The target is holo-[acyl-carrier-protein] synthase from Moorella.

Target sequence: MLEAGIDIIEISRLERSIKRHPRLLARVFTPAEVAYCLARHRPGASLAARFAAKEAVMKALGIGLGRCSWQDIEITREQGGRPRVILHNRARQLARELGVGEITVSLSHCHAYAAAVALVESSFSEEG

Starting nanobody, numbered sequentially along the chain: QVQLQESGGGLVMTGGSLRLSCAVSGRTFEDDNYAWFRQAPGKEREFVSGMLSLNGRTYSADSVKDRFTISRDKTKNTVYLQMNSLKPEDTAVYYCAARDISDSNGRIGAKNFAYWGQGTQVTVSS

Backbone model:
């Protein structure tokens, strides 16, 4: 079975929130994600796209907020620039319980908005 | 400093609807994430529905999804809980809660929310 999630966020909304709430950056993003995004031409757009990707993954997994943290869903760069999803801690455990096989994400942004889609392909699992 | 005041509770027949309101003062919606909790007699306070201020995402407990909807009106500084298809097991005191957007780590337990209203009673009769 294939499940999908999508999220869209206004880039300036994220930028304002980080400015007004400095701890938000470390609450949402891993150190690796922060380092990568801050090195980009438009750091806010890169961060917003990754936030949207984390939300899209959670929607595709069907897990609500509070079941794992945003840092448990890490968006990395892969060869050729295509991002990959790494699940950590509680999110990894939940994915195993749900029989998740493959997770694919795609991210994009324009001047004002960032968006992401996540596709989750299930497999059978006998883990309890 | 932040104040939350619930209203809209009352008695309703099974299958009926109610809309709860939570008036927010002292802070703006951008500063906090909001949620509704409930506590039935003899039970612990449990999460009902919440809203992320950053992207507007809403989320609900499995027991009320498809029946309850959280929303907000920024011009009135008010958070709502629309409750449809009410059942006797929905009988409880309903609380509005808030926490600073930067204190959120994805947890939904009551102890993770810093600000609370006094609650409003919802009673669903047969």
């Amino acid at each position: 079975m294939l499940e999908a999630g999508i999220d869209i966020i206004e880039i300036s909304r994220l930028e304002r929130s980080i400015k007004r709430h400095p701890r938000l950056l470390a609450r949402v993003f891993t150190p690796a994600e922060v380092a990568y995004c801050l090195a980009r031409h438009r750091p806010g757009a890169s961060l917003a796209a990754r936030f949207a990707a984390k939300e899209a993954v959670m929607k595709a997994l069907g897990i609500g907020l509070g079941r794992c943290s945003w840092q448990d869903i890490e968006i990395t760069r892969e060869q050729g620039g295509r991002p990959r999803v790494i699940l950590h801690n509680r999110a990894r455990q939940l994915a195993r319980e749900l029989g998740v096989g493959e997770i694919t994400v795609s991210l994009s942004h324009c001047h004002a908005y960032a968006a992401a889609v996540a596709l989750v392909e299930s497999s059978f699992s006998e883990e309890g | 400093q932040v104040q939350l005041q619930e209203s809209g509770g009352g008695l309703v027949m099974t299958g009926g609807s109610l809309r709860l309101s939570c008036a927010v003062s002292g802070r703006t919606f951008e500063d906090d994430n909001y949620a509704w909790f409930r506590q039935a007699p003899g039970k612990e306070r449990e999460f009902v529905s919440g809203m992320l201020s950053l992207n507007g995402r809403t989320y609900s407990a499995d027991s009320v999804k498809d029946r309850f909807t959280i929303s907000r009106d920024k011009t009135k500084n008010t958070v709502y809980l629309q409750m449809n298809s009410l059942k006797p097991e929905d009988t409880a005191v309903y609380y509005c809660a808030a926490r600073d957007i930067s204190d959120s780590n994805g947890r939904i337990g009551a102890k993770n929310f810093a600000y609370w209203g006094q609650g409003t009673q919802v009673t669903v009769s047969s």

All structures here are computed, and each change in binding reflects how a model judges that variant's interface, not a measurement.

## Round 1: positions 59 and 102

What happens when the nanobody takes Y to I at position 59 and S to T at position 102? Predicted binding is far weaker, so the starting design remains the running best. Y59, in CDR2, rests against the target's L65, while S102, in CDR3, hydrogen bonds to target R23 and R27 and touches L24. The variant cannot be placed reliably, leaving it unclear which mutation does the damage.

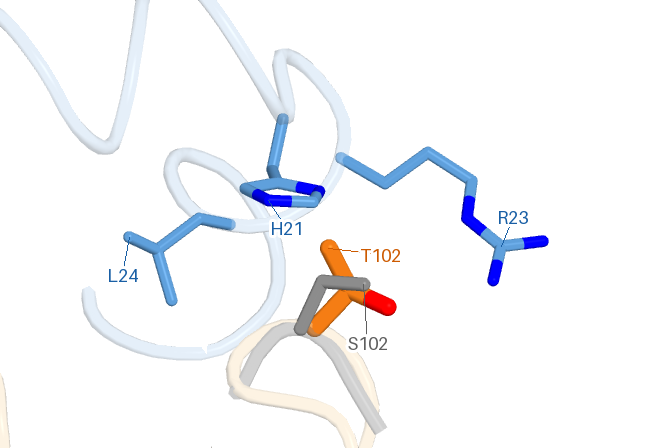
S to T at position 102 near target H21, R23 and L24, with the old side chain gray, the new one orange and target residues blue. The close-ups each come from a single predicted structure, whose polar contacts are dashed; the text follows the consensus of the predictions, so the two can differ.

## Round 2: positions 52 and 53

How does CDR2 respond to L to W at position 52 and S to Y at position 53? Computed binding is about the same, and neither mutation is kept. W52 covers target L65 and W70 as the leucine does. Y53 retains a backbone hydrogen bond to target R13 and also leans on it. Elsewhere, the binder's E30 loses its salt bridge to target R16 while its Y59 gains a hydrogen bond to target E55, so gains and losses may cancel.

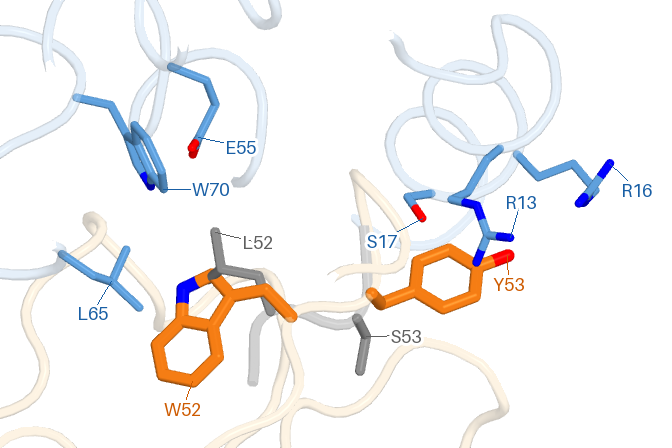
L to W at position 52 and S to Y at position 53, with target R13, L65 and W70.

## Round 3: position 55

What about N to S at position 55 alone? It is expected to reduce affinity and is dropped. The binder's N55, in CDR2, hydrogen bonds to target D7 and E55 and sits against F51. With serine, the model settles on no clear binding mode. The shorter side chain probably cannot span this site.

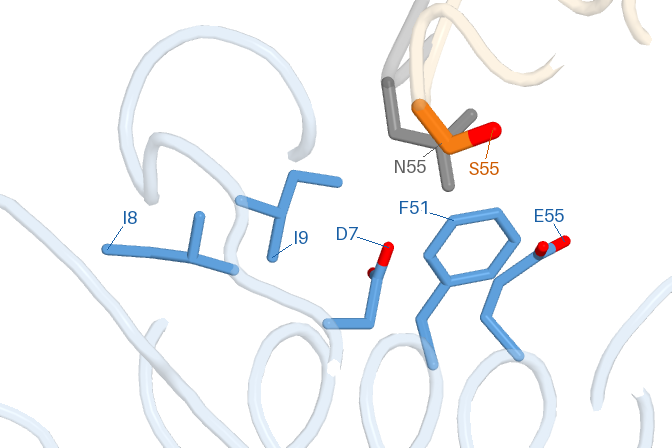
N to S at position 55, beside target D7, F51 and E55.

## Round 4: positions 53, 55 and 102

Where do S to V at position 53, N to R at position 55 and S to N at position 102 lead? The variant ranks far lower, and the running best stands. The original residues hydrogen bond to target R13, to D7 and E55, and to R23 and R27, respectively. Arginine might complement the acidic pair, but it is also much longer than asparagine. Without a dependable structure, no single mutation can be blamed.

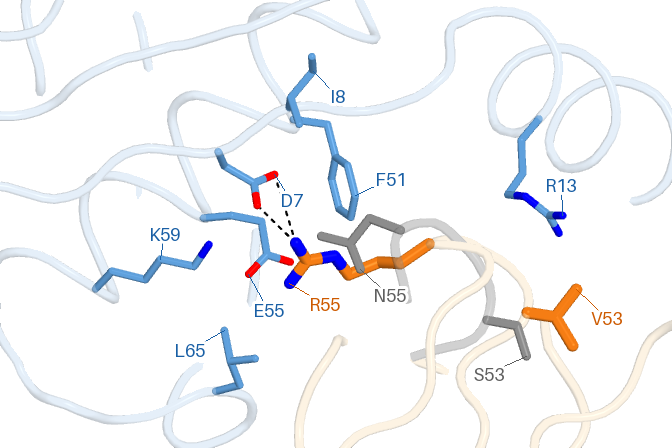
S to V at position 53 and N to R at position 55, with target D7, R13 and E55.

## Round 5: positions 55 and 105

How does N to S at position 55 fare alongside N to S at position 105? Computed binding goes down, the placement is uncertain, and both are discarded. The binder's N105, in CDR3, only grazes target R27, C68 and S69. Serine at position 55 already ranks lower alone, and this partner does not rescue it.

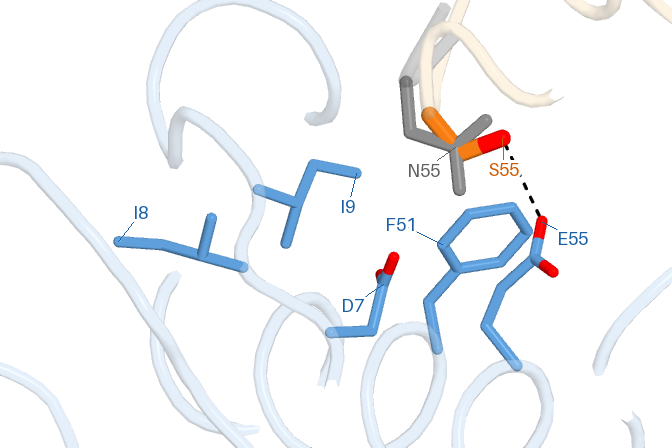
N to S at position 55, with target D7, I9, F51 and E55.

## Round 6: positions 102 and 106

What follows from S to T at position 102 with G to F at position 106? This pair is predicted to bind more weakly and is set aside. The binder's G106 makes a backbone-to-backbone hydrogen bond with target G66. A bulky ring could disturb that, or threonine's extra methyl could crowd target R23 and L24, but the modelled complex is too uncertain to tell.

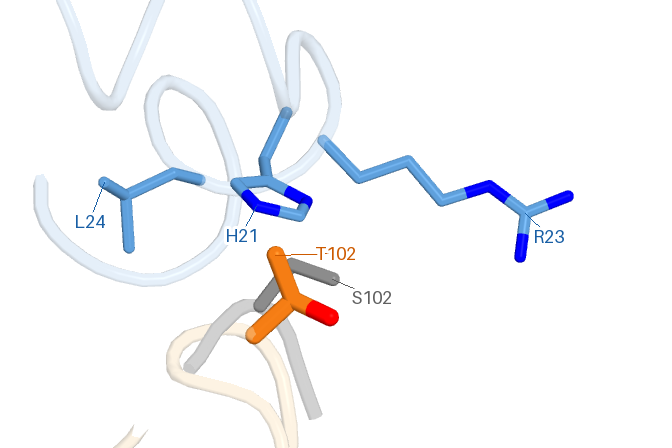
S to T at position 102, near target H21, R23 and L24.

## Round 7: position 101

Does I to V at position 101 make a difference? Predicted binding is essentially unchanged, so isoleucine stays. Both side chains lie against the target's H21, suggesting that this CDR3 contact does not need isoleucine's extra carbon.

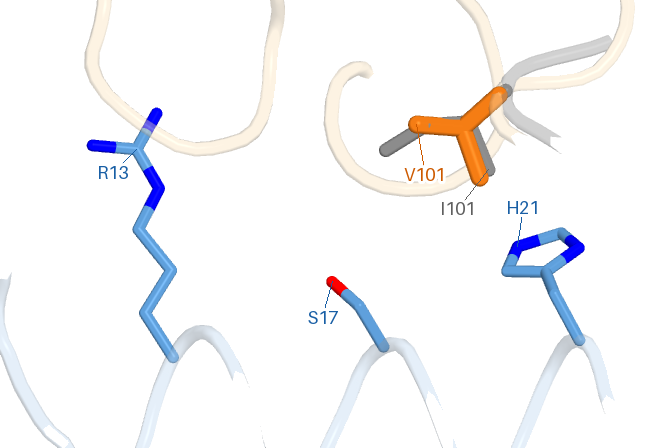
I to V at position 101, with target R13, S17 and H21.

## Round 8: position 28

What does T to D at position 28 do? It is expected to enhance affinity, and the variant becomes the running best. In CDR1, T28 only brushes the target's R20, whereas D28 forms a salt bridge with it. The binder's E30 also gains a salt bridge and a backbone hydrogen bond to target R13. Negative charge appears to suit this arginine-rich helix.

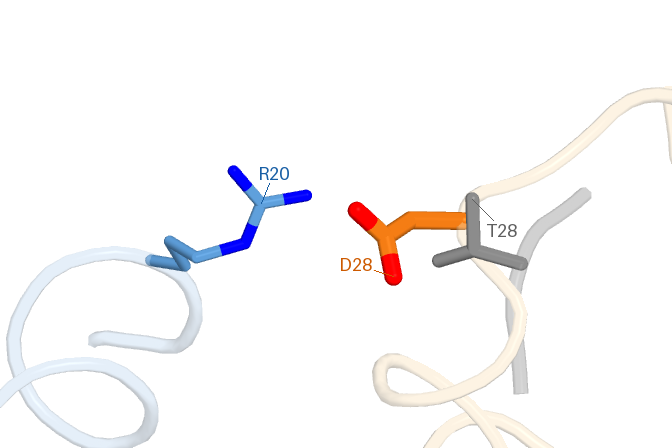
T to D at position 28, beside target R20.

## Round 9: positions 30 and 54

How do E to T at position 30 and L to F at position 54 compare? They rank lower, and neither is carried forward. T30 makes no lasting contact, giving up the glutamate's hold on target R13. F54 still meets target L14 and F51 but loses the leucine's contact with R13. The salt bridge from the binder's D28 to target R20 also disappears. A looser grip on these arginines is a plausible cause, though the two mutations cannot be separated.

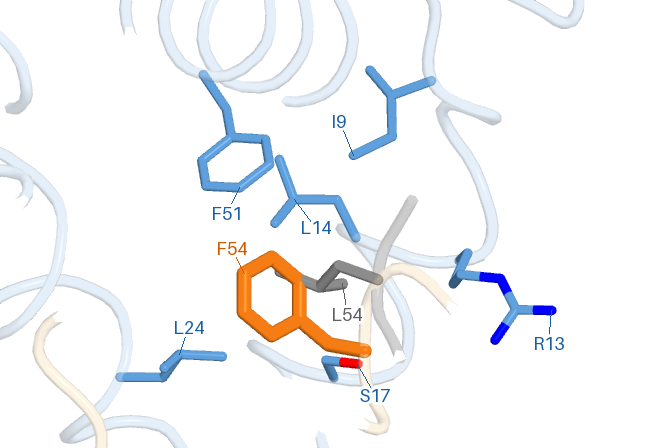
L to F at position 54, among target R13, L14 and F51.

## Round 10: positions 31, 54 and 57

What comes of D to N at position 31, L to M at position 54 and R to F at position 57? Computed binding goes down sharply, so the running best holds. No trustworthy arrangement emerges, but the mutations remove the charges behind the salt bridges from binder D31 to target R20 and from binder R57 to target E55. They also alter the side chain nestled against target L14 and F51. Any of these could contribute.

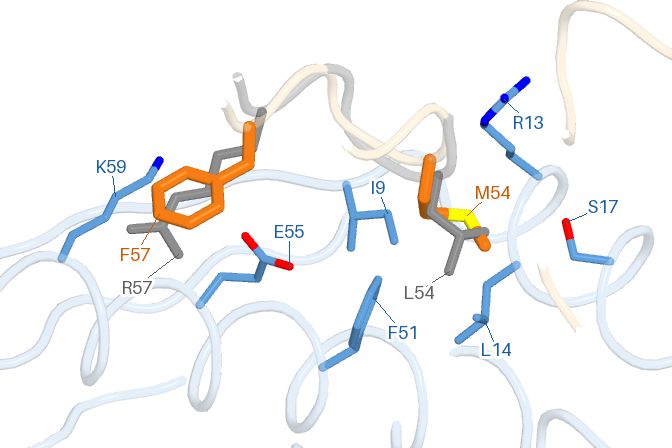
L to M at position 54 and R to F at position 57, with target L14, F51, E55 and K59.

## Round 11: positions 54, 106 and 107

And L to F at position 54, G to P at position 106 and R to L at position 107? The design is predicted to bind far more weakly, has no well-defined placement, and is dropped. Phenylalanine adds bulk near target L14 and F51. Proline lacks a backbone NH and restricts the loop where G106 pairs with target G66, which the binder's R107 hardly reaches. The individual effects remain unknown.

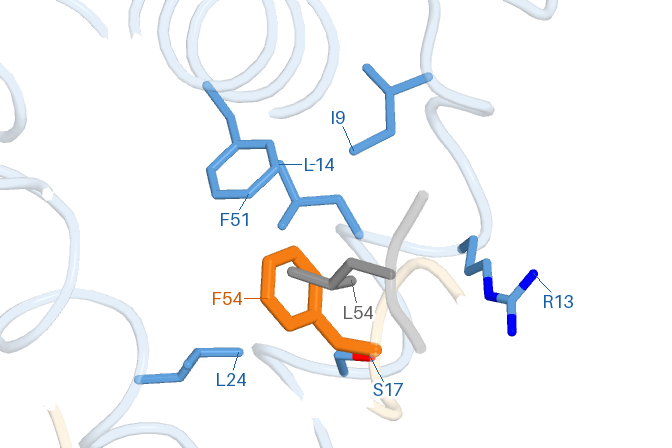
L to F at position 54, with target I9, L14, L24 and F51.

## Round 12: positions 105 and 106

How does CDR3 take N to P at position 105 and G to D at position 106? Predicted binding is stronger, making this the running best. Where N105 only skims the target, P105 sits against L65 and W70 and takes over the backbone hydrogen bond to G66. D106 now lies against target C68 and S69. Together they seem to seat the loop better, even though the binder's D28 loses its salt bridge to target R20 in this model.

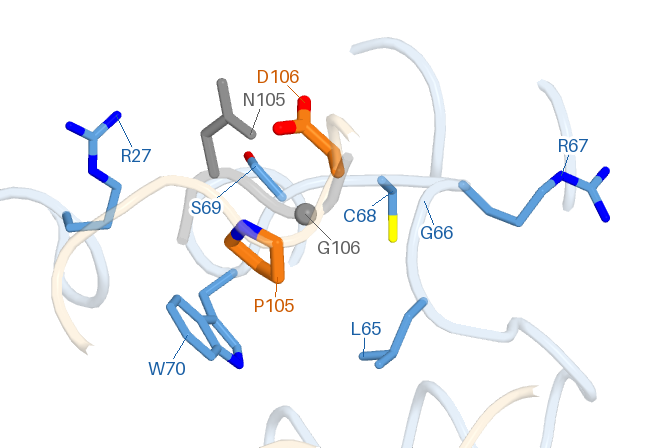
N to P at position 105 and G to D at position 106, with target L65, G66, C68, S69 and W70.

## Round 13: positions 30, 104 and 112

What is the effect of E to D at position 30, S to P at position 104 and N to D at position 112? Computed binding goes up, and all three join the running best. D30 preserves the glutamate's interactions with target R13. P104 rests on target R27, which the serine scarcely contacts, and may stiffen CDR3. Position 112 stays out of steady contact either way. The proline offers the most visible explanation, but it is not tested alone.

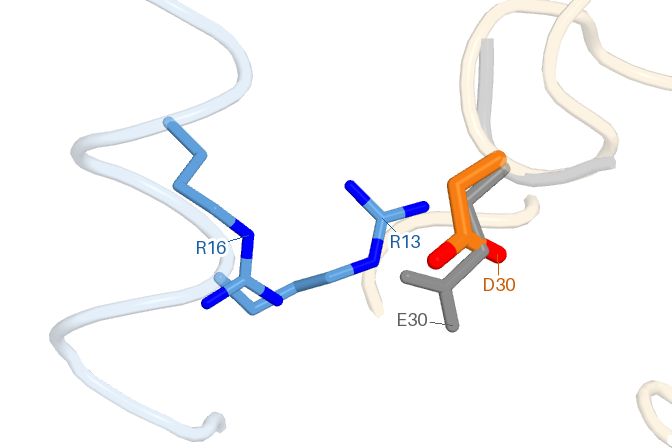
E to D at position 30, near target R13 and R16.

## Round 14: positions 55 and 103

What happens with N to D at position 55 and D to G at position 103? The variant ranks about level and is not adopted. D55 still fits against target D7, F51 and E55, but trades hydrogen bonds for negative charge beside those acids. G103 gives up the aspartate's salt bridge, now to target R27. Both look unfavorable, so the contacts do not explain the outcome. Aspartate does share asparagine's shape, hinting that fit matters at position 55.

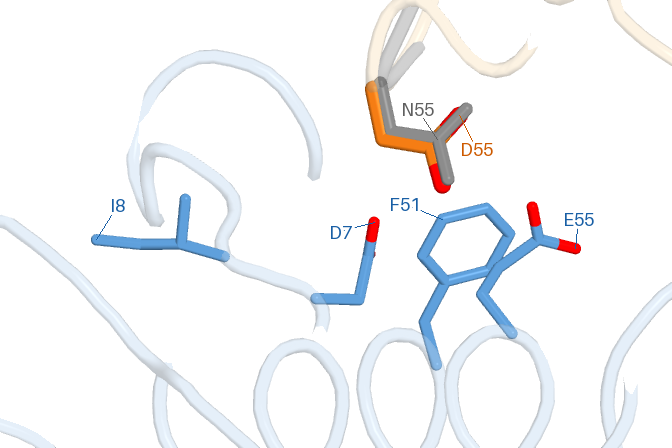
N to D at position 55, beside target D7, F51 and E55.

## Round 15: position 59

How does Y to S at position 59 fare? The nanobody is predicted to bind more tightly, and serine enters the running best. S59 keeps the tyrosine's contacts with target G64 and L65 and adds a hydrogen bond to the L65 backbone. The binder's R57 also comes to touch target M58. A short polar side chain apparently suits this loop, and the isoleucine in round 1 could not offer that bond.

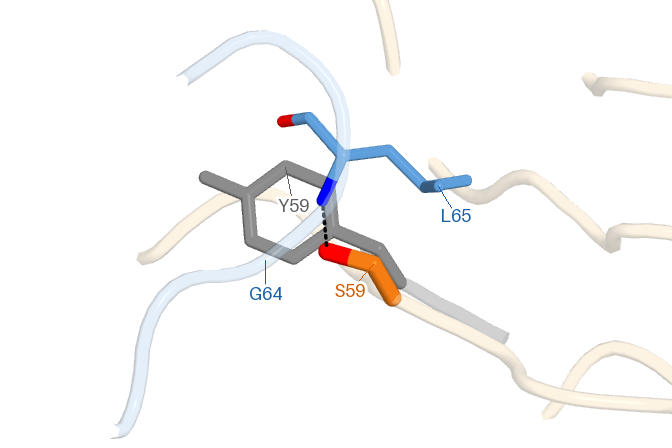
Y to S at position 59, with target G64 and L65.

## Round 16: position 53

Does S to T at position 53 matter? Computed binding holds roughly steady, and serine stays. T53 keeps the backbone hydrogen bond to target R13 and adds one from its side chain. The new bond may do little more than replace one with water.

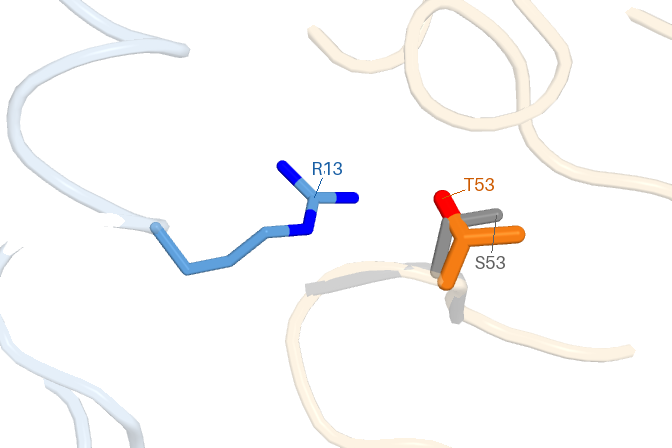
S to T at position 53, next to target R13.

## Round 17: positions 57, 104 and 107

Where do R to K at position 57, P to A at position 104 and R to I at position 107 leave the design? Predicted binding is much weaker, and none is kept. K57 retains the salt bridge to target E55 but touches L65 in place of M58 and K59. A104 loses the proline's contact with target R27, and I107 makes no stable contact. The binder's N55 also loses packing against target D7 and E55. These losses may add up across both loops.

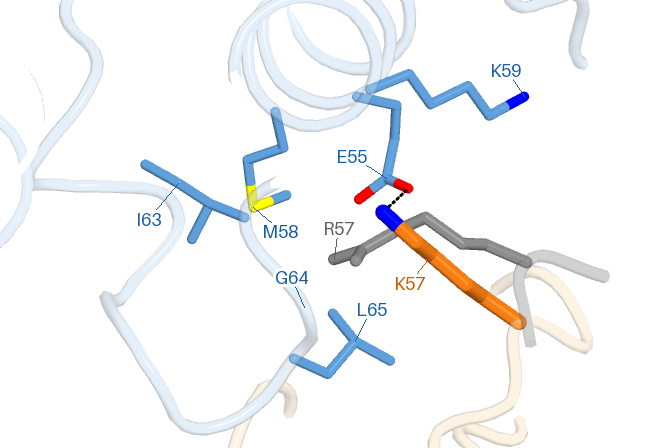
R to K at position 57, among target E55, M58, K59 and L65.

## What the predictions favor

The best design overall comes from round 15 and ranks far higher than the start, with a confidently modelled interface. It carries D28, D30, S59, P104, P105, D106 and D112.

Final sequence: QVQLQESGGGLVMTGGSLRLSCAVSGRDFDDDNYAWFRQAPGKEREFVSGMLSLNGRTSSADSVKDRFTISRDKTKNTVYLQMNSLKPEDTAVYYCAARDISDPPDRIGAKDFAYWGQGTQVTVSS

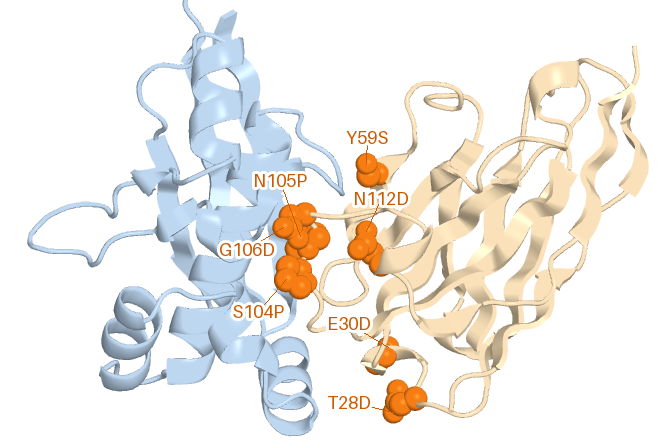
The final complex, with the target pale blue, the binder pale orange and side chains that differ from the start as orange spheres.

Against the target's basic helix, the predictions favor acidic CDR1 residues: D30 pairs with target R13, and D28 and D31 with target R20.

In CDR2, they favor leucine at position 54 against target I9, L14 and F51, an asparagine-sized residue at 55 beside target D7 and E55, and arginine at 57 reaching target E55. Position 59 does best with serine bonding to the target's L65 backbone. Positions 52 and 53 tolerate larger residues without a predicted gain.

In CDR3, they favor keeping S102 and placing prolines at 104 and 105 against target R27 and W70, with D106 alongside target C68 and S69.

The clearest thing to avoid is serine at position 55. Removing the charge at 30 or 31, replacing L54, R57 or S102, and putting phenylalanine or proline at 106 all accompany weaker predicted binding, but only in combinations, so those cautions are less certain.